The target is the SCP2 sterol-binding domain-containing protein from a Deltaproteobacteria bacterium.

Target sequence: MVTTFQPTTASAAVEGLPQVFDPAAAAGVEAVILFDLSGREPGQWTVVLHDGTCRVMHGRTMEPTVTLVMDSDVWLAIARGEKSGRDAFMNGEYQVNGDLMFMMRFGKIFPVS

Starting nanobody, numbered sequentially along the chain: QVQLVESGGGSVQAGGSLRLSCAASGNTLSTYDVGWFRQAPGKEREGVAALFGGGIITYYADSVKGRFTVSLDNAKNTVYLQMNSLKPEDTALYYCAAWSPGGSALFLSAGDEIYWGQGTQVTVSA

All structures and binding effects described here are computed predictions, not measurements.

Is I57R, at a binder CDR2 isoleucine resting against target Phe89 and Met90, a predicted gain-of-affinity substitution?

Yes, predicted affinity improves, and this design becomes the parent sequence. Arg57 keeps those contacts and hydrogen-bonds to the backbone of target Phe89, while binder Tyr59 gains a bond to the backbone of target Gly98. Arginine probably suits the site because its long stem preserves the packing and its tip donates hydrogen bonds.

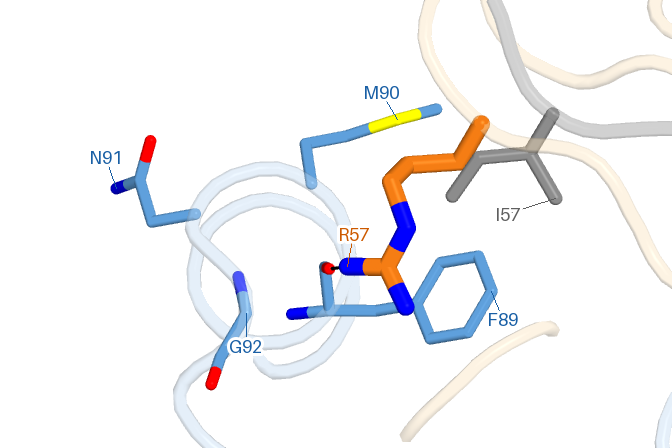
I57R beside target Phe89 and Met90, with the old side chain gray, the new one orange and target residues blue. Here and below, any dashes link polar atoms that lie close in one sampled model; the discussion ignores those that don't recur across predictions.

Binder Trp99, in CDR3, lies against target Met104. I'm curious: does W99F leave the target bound more firmly in the prediction than the parent sequence does?

No, far less firmly, so the swap is dropped. Phe99 still touches target Met104, but binder Phe37 and Ala110 lose it, and binder Ser109 loses a hydrogen bond. The larger tryptophan ring may brace this whole cluster.

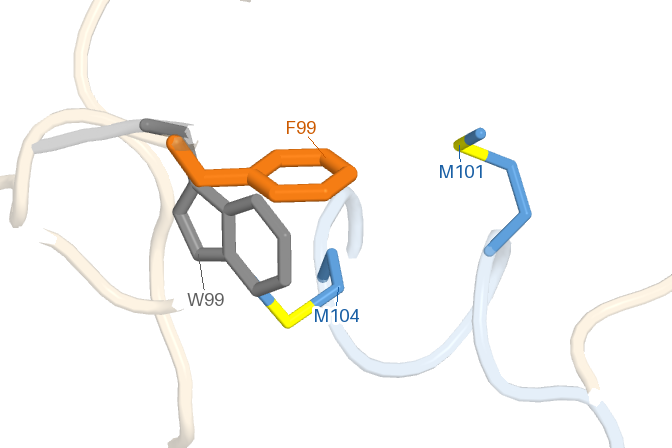
W99F beside target Met101 and Met104.

Binder Phe107 fills a hydrophobic pocket lined by target residues including Leu68, Trp75 and Phe106, and binder Asp112 forms a salt bridge with target Lys108. I'm worried F107Y with D112E might wreck predicted binding. Should I be?

Yes, binding is predicted to worsen, and neither swap is kept. Tyr107 leaves the deep lining for target Arg86, Phe89, Tyr94 and Val96, and Glu112 has no lasting partner. Either change could contribute.

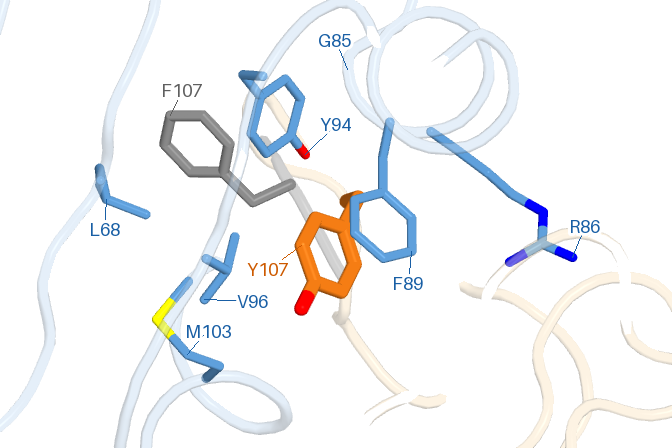
F107Y near target Arg86, Phe89, Tyr94 and Val96.

Binder Leu108, in CDR3, touches target Phe89. Should I expect L108M, paired with D112E at the salt bridge to target Lys108, to boost predicted binding?

No, expect little change, and the parent sequence stays. Met108 keeps the hydrophobic contact, while Glu112 only grazes target Lys108. Unless the swaps offset each other, that salt bridge seems to matter little.

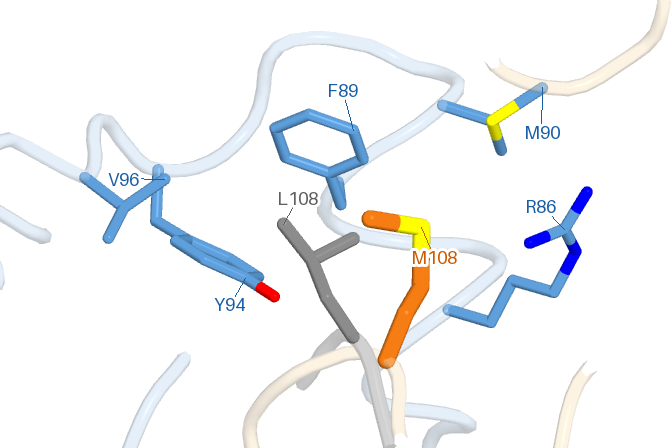
L108M near target Phe89 and Met90.

Binder Phe107 occupies the pocket, and binder Ala110 meets target Met104 through packing and a backbone hydrogen bond. Is F107W with A110M a predicted gain in affinity?

No, the pair reduces predicted affinity and is discarded. Trp107 reaches target Leu68, Met103, Phe106 and Phe110 but misses much of the former lining, and Met110 loses the backbone bond. The added bulk may unseat CDR3, though neither swap can be singled out.

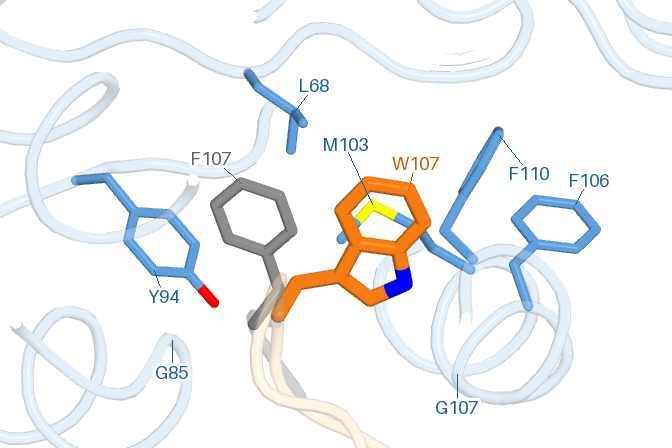
F107W among target Leu68, Met103, Phe106 and Phe110.

Binder Thr31, in CDR1, has no lasting target contact, while Ile56, in CDR2, touches target Met90. Would T31N with I56V give a firmer predicted hold?

No, the predicted hold is about as firm, so the parent sequence stands. Asn31 also finds no partner, and Val56 still reaches target Met90, leaving the contacts essentially as they were.

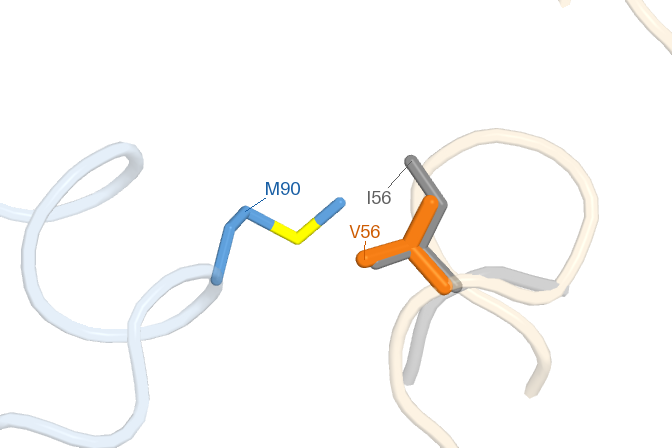
I56V beside target Met90.

Binder Asp33, in CDR1, forms a salt bridge with target Arg86, and binder Tyr59 bonds to the backbone of target Gly98 while leaning on target Leu100. Should I worry about D33E with Y59D?

Yes, binding is predicted to worsen sharply, and both are set aside. Glu33 keeps its salt bridge, but Asp59 loses the hydrogen bond and puts a charge against target Leu100, which binder Phe37 no longer reaches. That makes position 59 the likelier culprit, without proving it.

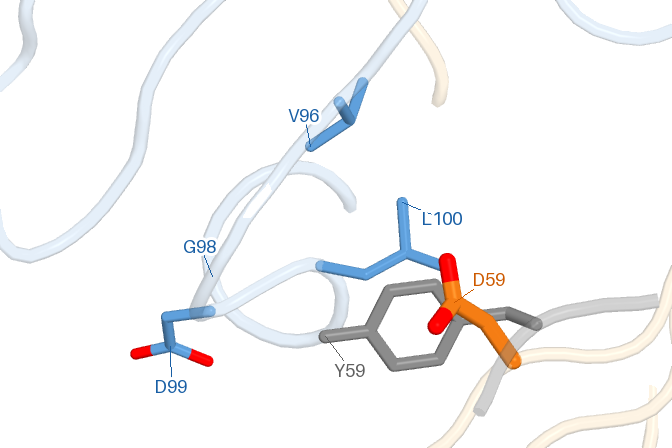
Y59D near target Gly98, Asp99 and Leu100.

Should I expect I56V alone, trimming the binder isoleucine that touches target Met90, to boost predicted binding?

No, expect about the same binding, so Ile56 remains. Valine preserves the contact, suggesting that isoleucine's extra carbon adds little.

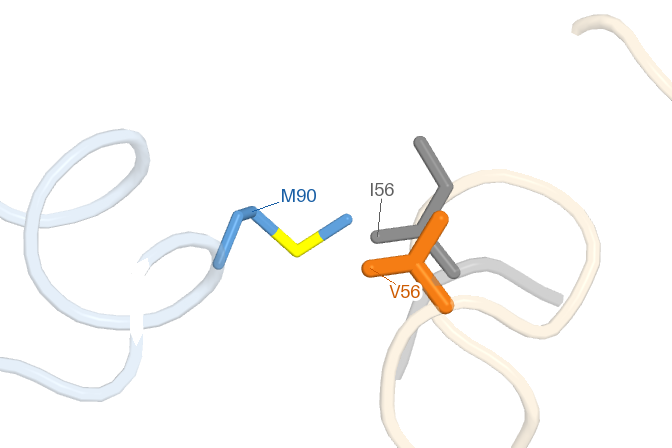
I56V next to target Met90.

Is F107Y alone, adding a hydroxyl to the binder ring in the target's hydrophobic pocket, a predicted gain-of-affinity substitution?

No, it reduces predicted affinity and is not kept. Tyr107 holds on to only target Leu68 and Phe106. Burying a hydroxyl among oily side chains is probably costly, and this swap could account for the earlier decline with D112E.

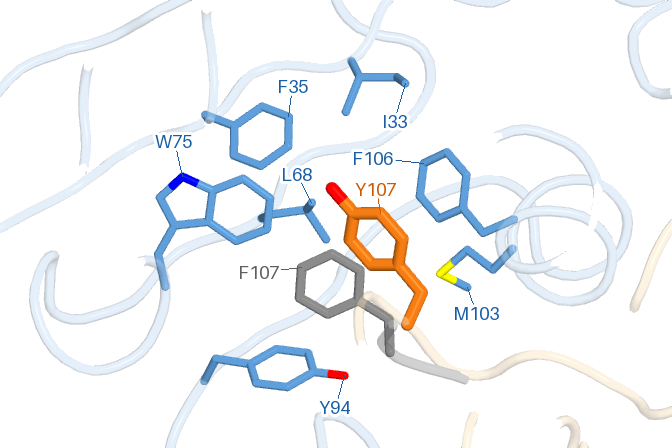
F107Y among target Leu68, Trp75 and Phe106.

In binder CDR3, Gly102 has no lasting target contact, and Ser109 hydrogen-bonds to the backbone of target Gly107. Does the model show the target bound more firmly with G102D and S109D?

Yes, more firmly, and this design is the new parent sequence. Asp109 bonds to the backbone of both target Phe106 and Gly107, and touches target Met104 and Phe106. Asp102 finds no partner. A carboxylate is a good acceptor for backbone NH groups, so position 109 is the plausible source of the gain, though the swaps are not tested separately.

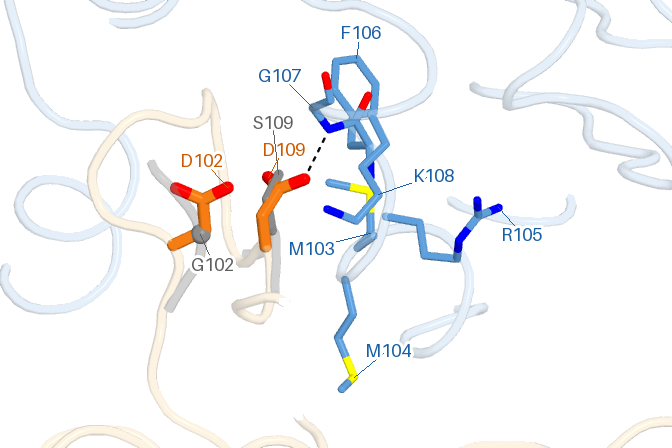
S109D and G102D, with the target stretch from Met103 to Lys108.

Binder Arg57 lies on target Phe89 and Met90 and bonds to the Phe89 backbone, while binder Ala110 sits against target Met104. Might R57Y with A110M wreck predicted binding?

Yes, binding is predicted to be far worse, so neither is carried forward. Tyr57 keeps the packing but loses the hydrogen bond, and binder Tyr59 loses its own, undoing the bonds that arrived with I57R. Met110 retains alanine's contacts, which points toward position 57 without clearing the methionine.

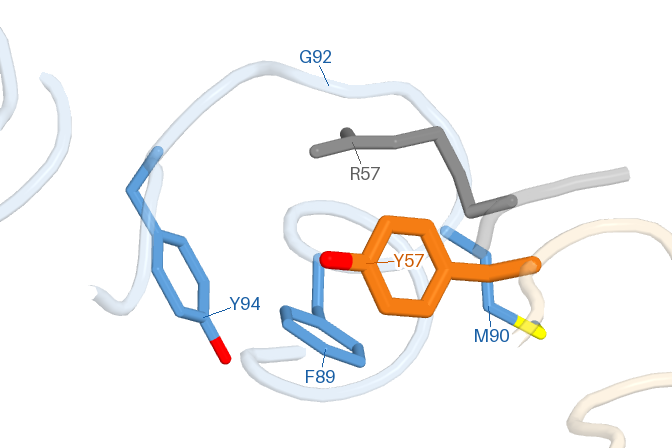
R57Y beside target Phe89 and Met90.

Should I expect a predicted boost from F107V, which shrinks the binder side chain lying among target Leu68, Met70, Trp75 and Ile78?

No, expect a decline, and Phe107 stays. Val107 instead touches target Gly85, Arg86 and Phe89 and makes a backbone hydrogen bond to target Tyr94. Valine is hydrophobic but apparently too short to fill the pocket.

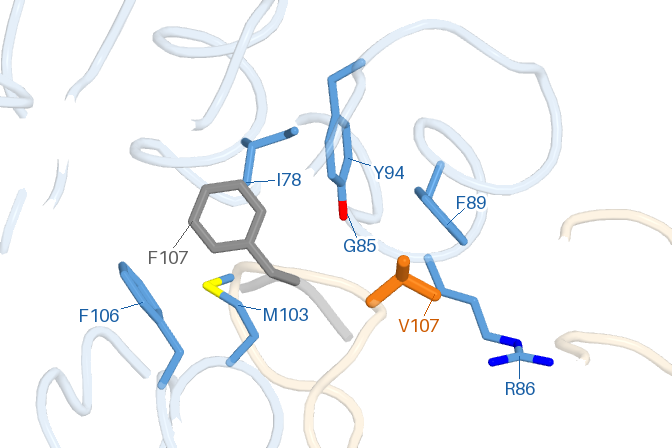
F107V near target Gly85, Arg86, Phe89 and Tyr94.

Binder Asp33 pairs with target Arg86, and binder Phe107 sits deep in the pocket. Does D33V with F107W raise predicted affinity?

No, predicted affinity falls steeply, and the design is dropped. Val33 cannot form the salt bridge, and Trp107 lies away from the deep lining, against target Arg86, Phe89 and Met90. Both losses probably count, in unknown proportions.

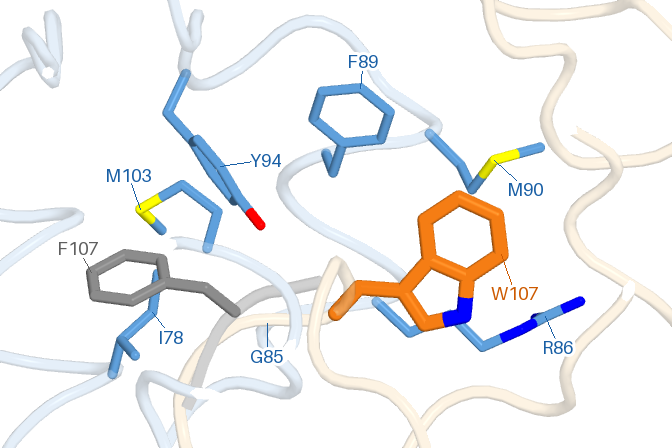
F107W near target Arg86, Phe89 and Met90.

I'm curious about Y59N, at the binder tyrosine that touches target Leu100 and bonds to the backbone of target Gly98. Is the predicted hold firmer?

No, it is less firm, so Tyr59 remains. Asn59 bonds to the backbone of target Val96 instead, but both it and binder Phe37 lose target Leu100. As with aspartate, a short polar side chain seems unable to replace the ring's reach and surface.

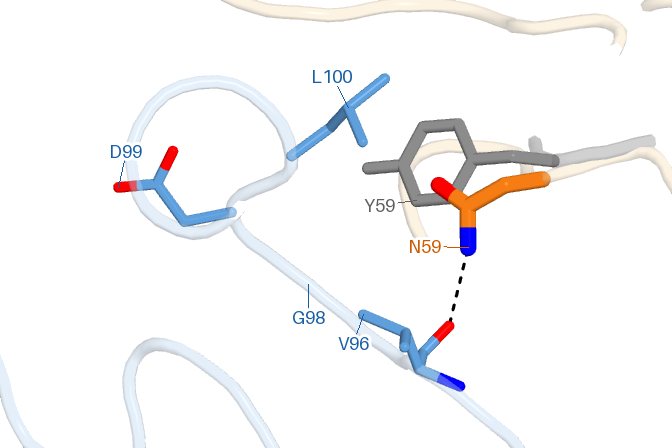
Y59N near target Val96, Gly98 and Leu100.

Binder Asp33 holds the salt bridge to target Arg86, and binder Ala105, in CDR3, only brushes target Gly107. Should I fear for predicted binding with D33E and A105G?

No, the pair is predicted to enhance it, and this design becomes the parent sequence. Glu33 keeps the bridge, Gly105 remains marginal, and binder Phe107 regains a backbone hydrogen bond with target Arg86. Glutamate's reach or glycine's flexibility may help the loop settle, but the contacts do not say which.

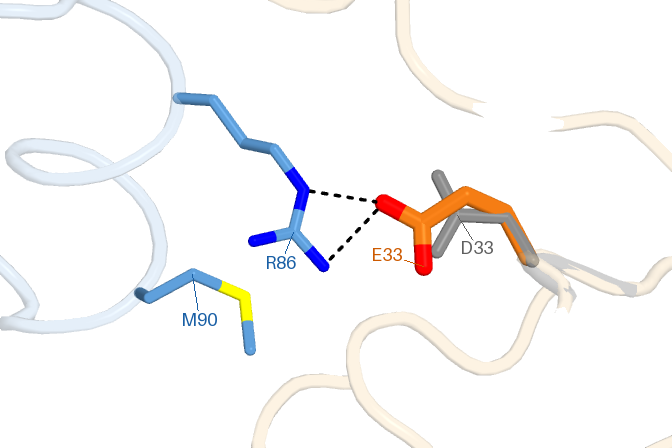
D33E near target Arg86 and Met90.

Binder Phe107 fills the pocket, and binder Asp109 bonds to the backbone of target Phe106 and Gly107. Should I expect F107W with D109N to boost predicted binding?

No, expect a large decline, and both are rejected. Trp107 keeps much of the lining, but Asn109 bonds only to target Gly107, and binder Leu106 loses target Ile78, Phe106 and Val112. The larger ring may displace its neighbor while the neutral amide anchors the loop less well.

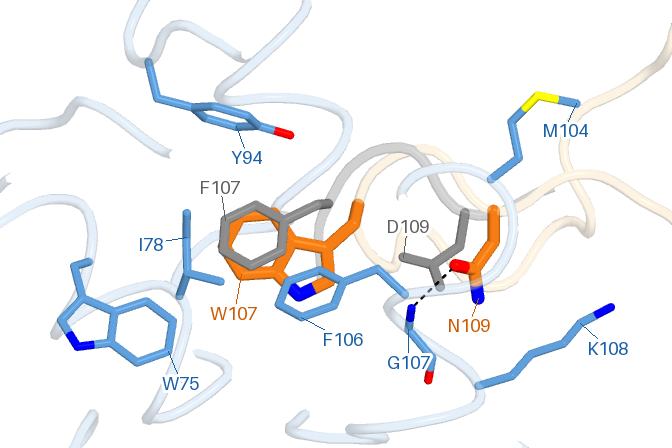
F107W and D109N among target Trp75, Ile78, Phe106 and Gly107.

Is D112S, which removes the binder charge paired with target Lys108, a predicted gain-of-affinity substitution?

No, predicted affinity is essentially unchanged, and Asp112 stays. Ser112 has no lasting target contact, so the salt bridge appears dispensable, perhaps because water competes for both charges.

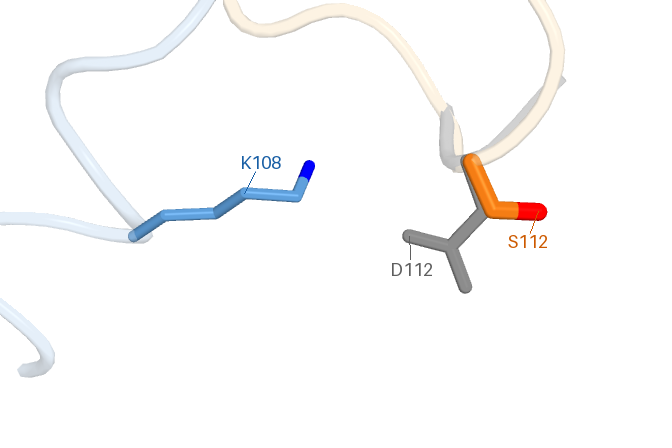
D112S near target Lys108.

What about F107W with D109A, replacing the binder's pocket ring and its link to the backbone of target Phe106 and Gly107? Is the target predicted to be held more firmly?

No, far less firmly, and the parent sequence stands. Trp107 touches only target Leu68, Met103 and Phe106, and alanine's methyl group cannot make the hydrogen bonds. Every design containing Trp107 fares worse, although each carries another swap.

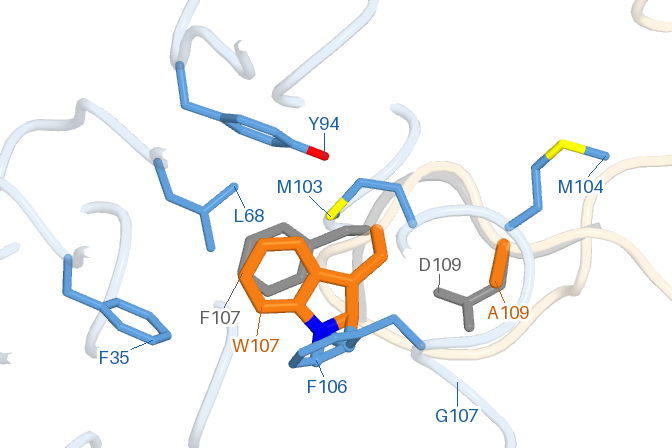
F107W and D109A near target Leu68, Met103, Phe106 and Gly107.

The best design overall carries D33E, I57R, G102D, A105G and S109D. It is predicted to bind far better than the starting nanobody, with a confidently modelled interface.

Final sequence: QVQLVESGGGSVQAGGSLRLSCAASGNTLSTYEVGWFRQAPGKEREGVAALFGGGIRTYYADSVKGRFTVSLDNAKNTVYLQMNSLKPEDTALYYCAAWSPDGSGLFLDAGDEIYWGQGTQVTVSA

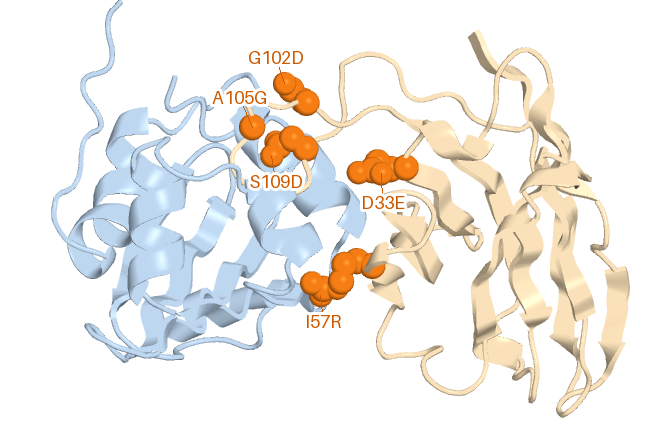
The final complex, with the target pale blue, the binder pale orange and side chains that differ from the start as orange spheres.

So what does this target want from a binder?

The predictions favor phenylalanine at binder position 107 to fill the hydrophobic pocket, and tryptophan at 99 against target Met104. Around these, they favor side chains that combine packing with hydrogen bonds to the target's backbone: arginine at 57, tyrosine at 59 and aspartate at 109. An acid at binder position 33 pairs with target Arg86. Glu33 with Gly105, and Asp102 with Asp109, are supported only as pairs.

Binder positions 31, 56, 108 and 112 appear tolerant of the swaps tried. The predictions argue against a smaller, more polar or probably bulkier side chain at 107, a smaller ring at 99 and short polar residues at 59. Designs that give up the backbone bonds from 57 or 109, or the charge at 33, also fare poorly, though always alongside another swap.